Covering a patch of leucine, isoleucine and aromatic side chains while accommodating nearby charges and loop backbone was the chemical problem posed by this site, on a helix-turn-helix transcriptional regulator from Alistipes.

Target sequence: MEQKKQRRDEELLQKIILRVKELRRLHDHQSQEELAEATGLGIAQLESGKNFPNLTTITIICKFYNITLDEFFAPLNYPPKDK

Starting 68-residue minibinder: MSEEQRERVKRLSRILLYYVYVNGEDIDEEELEEALEWVKEVYDELGASEEEFEEFVREVREVLAENS

The two are predicted to dock like this:
């Protein structure tokens, strides 16, 4: 059977994972379980790369760390500018 | 709104549309509305107009409709 609807961008996924790890590190080296408990999110699952996180997941993380979505995504430089 | 802020709004919109495009089937209506409220806060902070936000919402809705 066909593997459709897999529009997964592995590069973006890895950048998101690294960004979350960086945010945890910057906030007193917060563990995955500590962040999961504080947000209700499956952080270990997210950082495993098995599932692409939805927008709501990212938004919850941003609100917890008191940053904007722009601040979350800007360091990723993704997608690259065309010009 | 400054040119810098306008460029940041464009970049944010592209990423969010792409993100919705990639994950569109997993978003229910209530989660979508909550996420859009949070995006609106960012648009407001960056100085984007209400019209720019409404256009973004329409684009998000179009992407989701294609997945149904």

The binder met the site mainly through its first two helices. Each mutant was compared with the parent sequence, meaning the best design up to that point. All structures and effects were computed, and none was confirmed by experiment.

In simulations of the complex, the Y19L mutant was predicted to bind far more favorably than the starting design and became the parent sequence. On helix 1, Tyr19 had lain against target Ile16, Phe52, Leu55, Ile58 and Phe73 and hydrogen-bonded to the backbone of Pro53 and Asn54. Leucine gave up those bonds and target Ile16 but kept the other hydrophobic partners, while binder Tyr18 moved its hydrogen bond onto the backbone of target Asp9. The smaller side chain may have let the helix settle better.

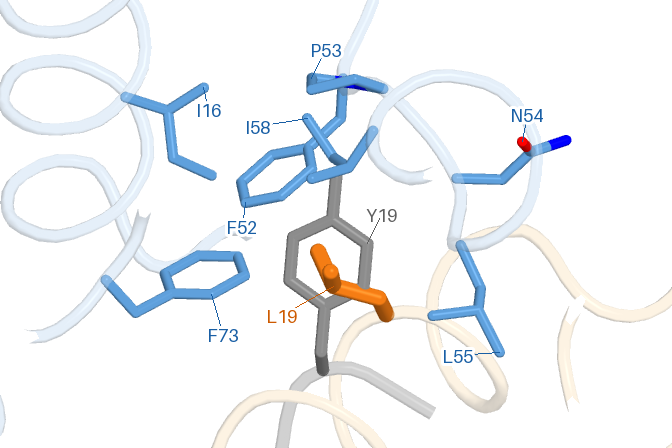
Y19L, with the old side chain gray, the new one orange, and target residues including Phe52, Leu55, Ile58 and Phe73 blue. These views use one predicted model apiece and draw its polar contacts as dashes; the text follows the consensus of the predictions, so the two can differ.

Following L16F, Y18F and V22I, the complex was predicted to be far less stable. The binder shifted, and although positions 16 and 22 kept their partners, Phe18 lacked the hydrogen bond to target Asp9. This mutant alone could not separate the three helix 1 replacements.

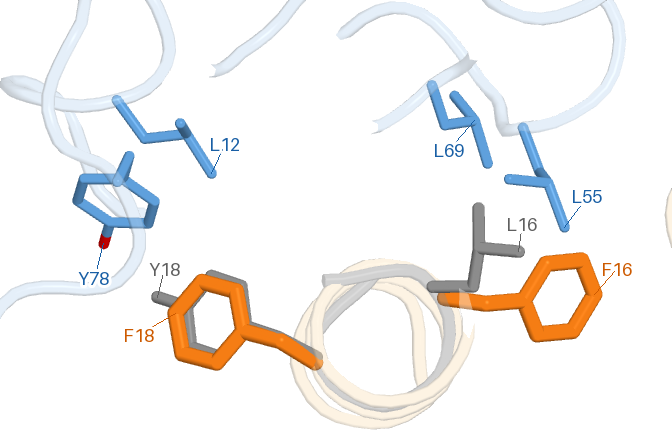
Y18F and L16F near target Leu12, Leu55, Leu69 and Tyr78, with the old binder laid onto the new pose.

When E45K was assessed, predicted binding was about as strong as that of the parent sequence, which was retained. On helix 2, Glu45 had only grazed target Thr68. Lysine formed a salt bridge with target Glu71, perhaps too exposed to water to add much.

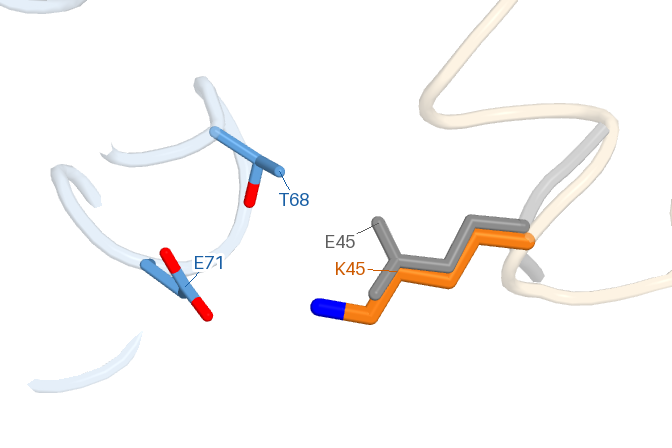
E45K beside target Thr68 and Glu71.

Taken on its own, L16F appeared to disfavor binding in the model. Leu16 had touched target Leu55 and Leu69, whereas phenylalanine reached only Leu55, and binder Leu19 lost target Phe73. The ring seemed to fit poorly in these surroundings.

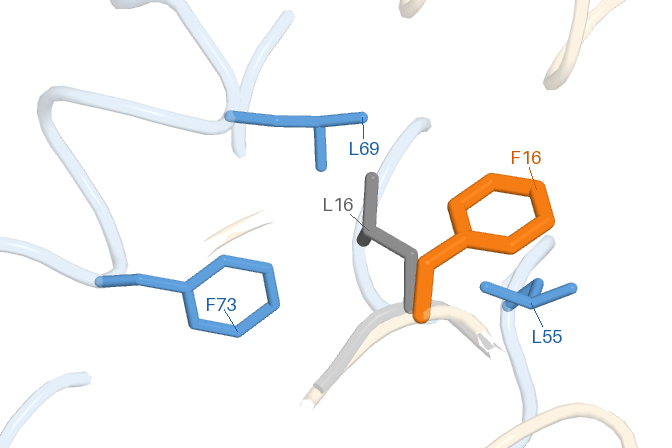
L16F among target Leu55, Leu69 and Phe73.

The Y18F mutant was computed to bind far less favorably than the parent sequence. The ring still rested on target Asp9, Leu12 and Phe52, but without a hydroxyl it could not hydrogen-bond to the Asp9 backbone. That bond was probably an anchor, and its loss could also account for the earlier result with L16F and V22I.

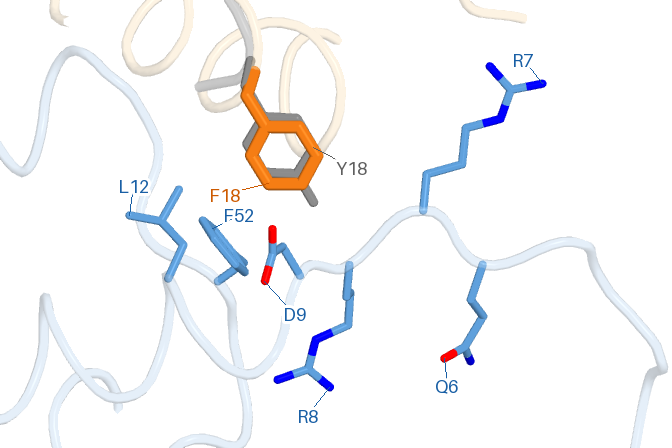
Y18F near target Arg8, Asp9, Leu12 and Phe52.

After L19K, V22S and W38Y, the modelled complex was far less stable. The binder could not be placed reliably, so its new contacts were unknown. Putting a charge among the hydrophobic partners of Leu19 was a plausible cause, though the packing of Val22 on target Phe52 and of Trp38 on target Thr59 and Lys63 was also at stake.

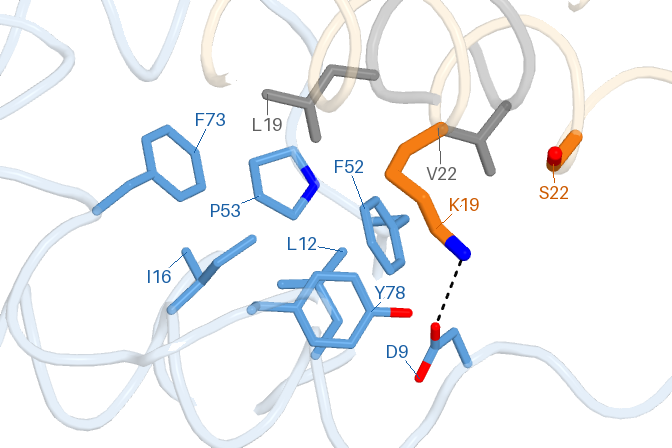
L19K and V22S with target Ile16, Phe52, Pro53 and Phe73.

The mutant carrying R14Y, L16I and V42I was predicted to bind about as strongly as the parent sequence and was not kept. Tyr14 hydrogen-bonded to target Asp9 and Ile42 added target Thr68, but binder Ile16 lost target Leu69, and binder Leu12 lost target Asp70 and Phe73. Gains and losses may have cancelled.

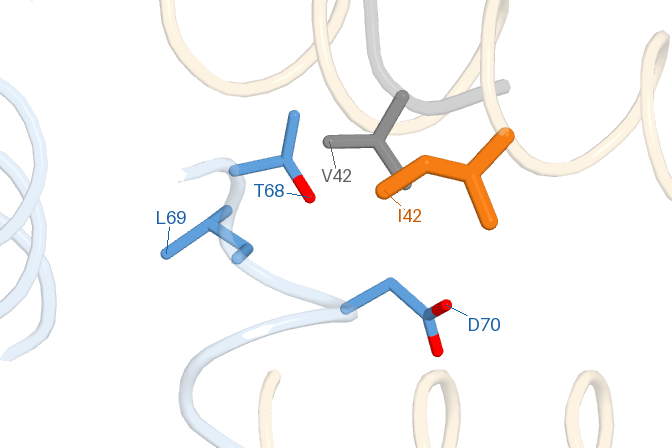
V42I against target Thr68, Leu69 and Asp70.

By itself, E45P appeared to weaken predicted binding. The glancing contact with target Thr68 vanished, as did that between binder Tyr21 and target Gln6. Proline lacks the backbone hydrogen-bond donor that helices rely on, so it may have disturbed helix 2.

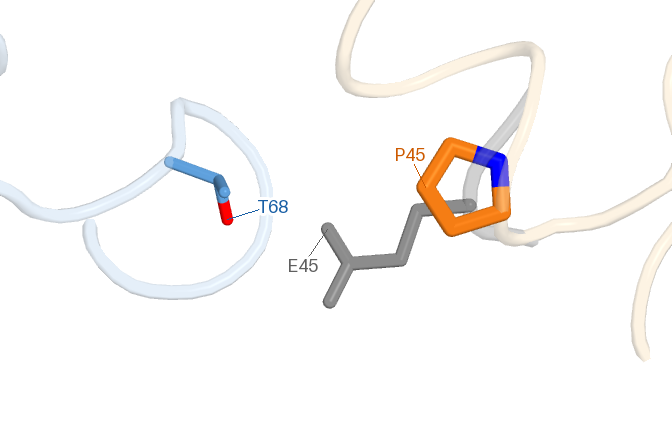
E45P near target Thr68.

In simulations, the I15F, L16Q and Y21I mutant was predicted to bind far less favorably, with no dependable placement. Binder Ile15 had nestled among target Leu12, Phe73 and Tyr78, binder Leu16 against target Leu55 and Leu69, and binder Tyr21 against target Gln6. Extra bulk and polarity may have spoiled the hydrophobic face of helix 1.

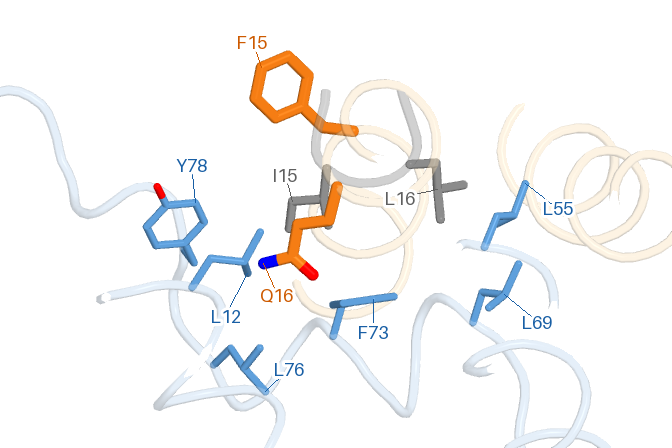
L16Q and I15F laid onto the earlier pose, near target Leu12, Leu55, Leu69, Phe73 and Tyr78.

Following N23Y, E34K and V39A, the computed complex was far less stable and its geometry uncertain. Asn23 had hydrogen-bonded to the backbone of target Phe52, Glu34 had paired with target Lys63, and Val39 had touched target Leu69. Crowding, charge repulsion or lost packing could each have contributed.

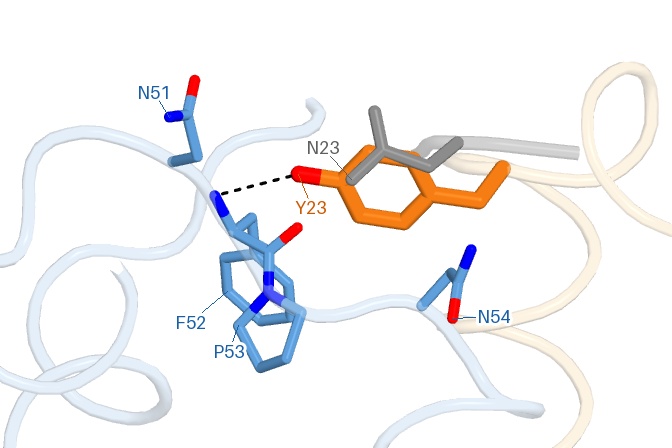
N23Y with target Asn51, Phe52, Pro53 and Asn54.

For E45D, predicted binding was about as strong as before, and the parent sequence stood. The shorter aspartate made no lasting target contact, suggesting that Glu45 had contributed little directly.

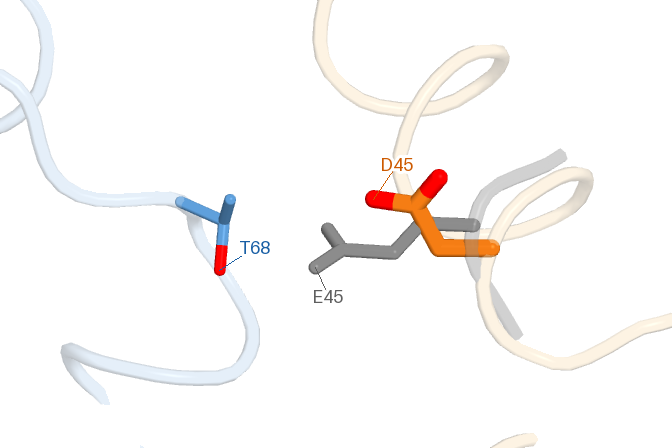
E45D near target Thr68.

Taken alone, E31Y appeared to disfavor binding strongly in the model. On helix 2, Glu31 had rested against target Thr56. An aromatic ring may have been too bulky there, although no trustworthy structure emerged to show it.

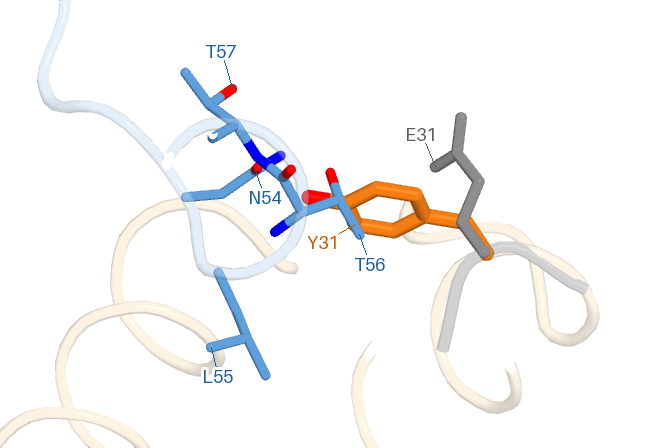
E31Y laid onto the earlier pose, beside target Asn54, Leu55, Thr56 and Thr57.

In simulations, the W38M mutant was predicted to bind more favorably and became the parent sequence. Methionine, on helix 2, kept tryptophan's contacts with target Thr59 and Lys63 and also reached Leu69. A flexible chain probably followed this edge of the hydrophobic patch better than a rigid ring system.

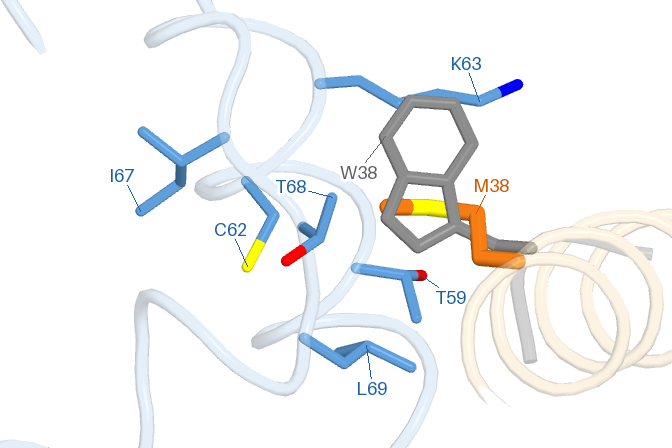
W38M among target Thr59, Cys62, Lys63 and Leu69.

After R11V, the complex was predicted to be about equally stable, and the replacement was not kept. On helix 1, valine still touched target Pro79 but lost arginine's hydrogen bond to its backbone. Unlike the bond from binder Tyr18, this one seemed dispensable.

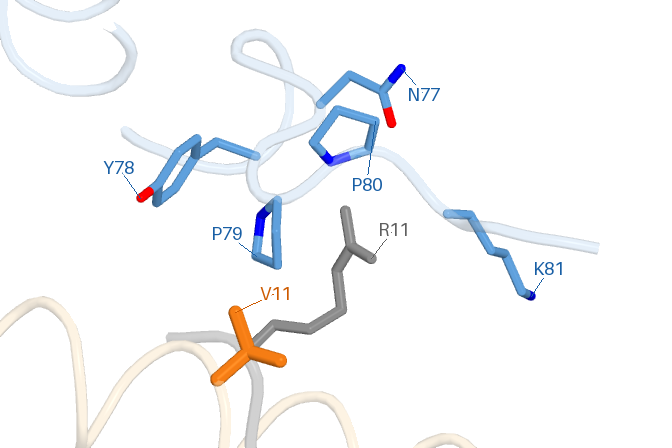
R11V beside target Asn77, Tyr78 and Pro79.

Assessed with L12T, E45K and E62R, the mutant was predicted to bind more strongly and became the parent sequence. On helix 1, Thr12 kept target Phe73 but lost Leu69, while Lys45 only brushed target Thr68 and Arg62, on helix 3, had no persistent partner. Small gains and losses occurred elsewhere, but the contacts did not explain the improvement.

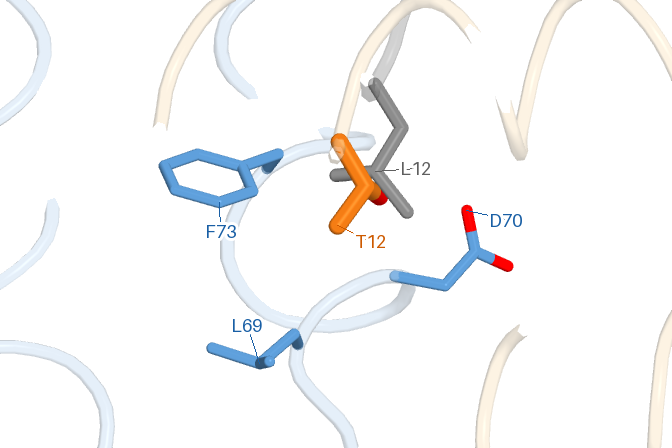
L12T near target Leu69, Asp70 and Phe73.

Taken together, L16F, V22M and V39M appeared to favor binding in the model, and all were carried forward. Phe16 touched target Leu55 and Leu69, where leucine had by then touched Leu55 and Phe73. Met22 exchanged target Phe52 for target Gln6 and Arg8, and Met39 stayed on target Leu69. Since L16F alone had been unfavorable, either its altered neighbors now accommodated the ring or the methionines outweighed its cost.

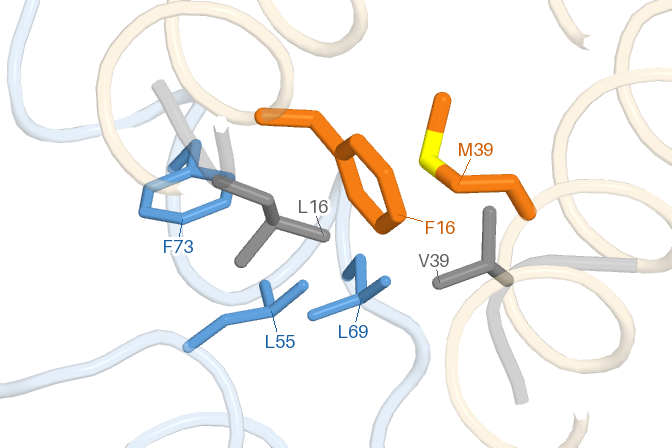
L16F and V39M with target Leu55, Leu69 and Phe73.

In simulations, the R8Y, Y18F and L19N mutant was predicted to bind far less favorably than the parent sequence and found no reliable orientation. The replacements removed the charge that paired with target Asp70, the hydroxyl that bonded to target Asp9, and the leucine that covered target Phe52, Leu55 and Ile58. Any of these losses could have mattered.

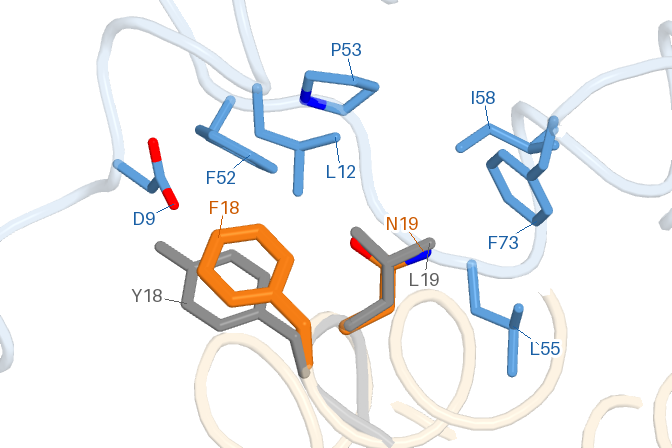
Y18F and L19N laid onto the earlier pose, near target Asp9, Phe52, Leu55 and Ile58.

The best design combined L12T, L16F, Y19L, V22M, W38M, V39M, E45K and E62R, and was predicted to bind far more favorably than the start, with a confidently modelled interface.

Final sequence: MSEEQRERVKRTSRIFLYLVYMNGEDIDEEELEEALEMMKEVYDKLGASEEEFEEFVREVRRVLAENS

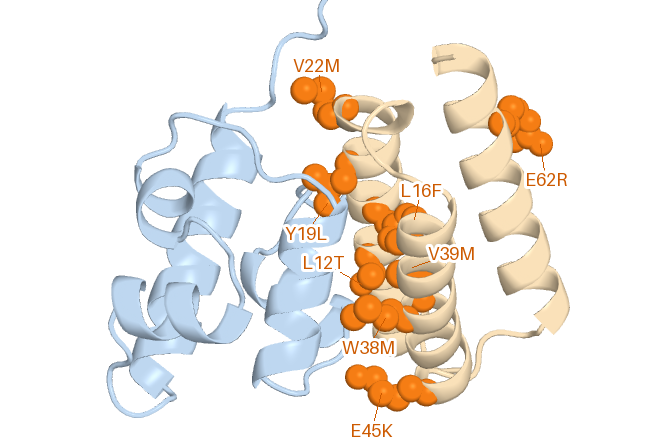
The whole final complex, with the target pale blue, the binder pale orange and side chains that differ from the start as orange spheres.

Overall, the predictions favored a hydrophobic center with a polar anchor beside it. The clearest preferences were leucine at binder position 19, facing target Phe52, Leu55 and Ile58, tyrosine at 18, bonding to the backbone of target Asp9, and flexible methionine at 38, reaching target Leu69. Binder Ile15, Phe16 and Met39 extended the hydrophobic face, although Phe16 and Met39, like Thr12 and Met22, were favored only in combination. At the rim, binder Arg8 and Glu34 paired with target Asp70 and Lys63 but were never varied alone, while position 45 accepted either charge. The predictions argued against removing the hydroxyl at binder position 18 and against tyrosine at 31 or proline at 45. Less certainly, since the evidence came from combined replacements, they also disfavored polar or charged side chains at 16 and 19.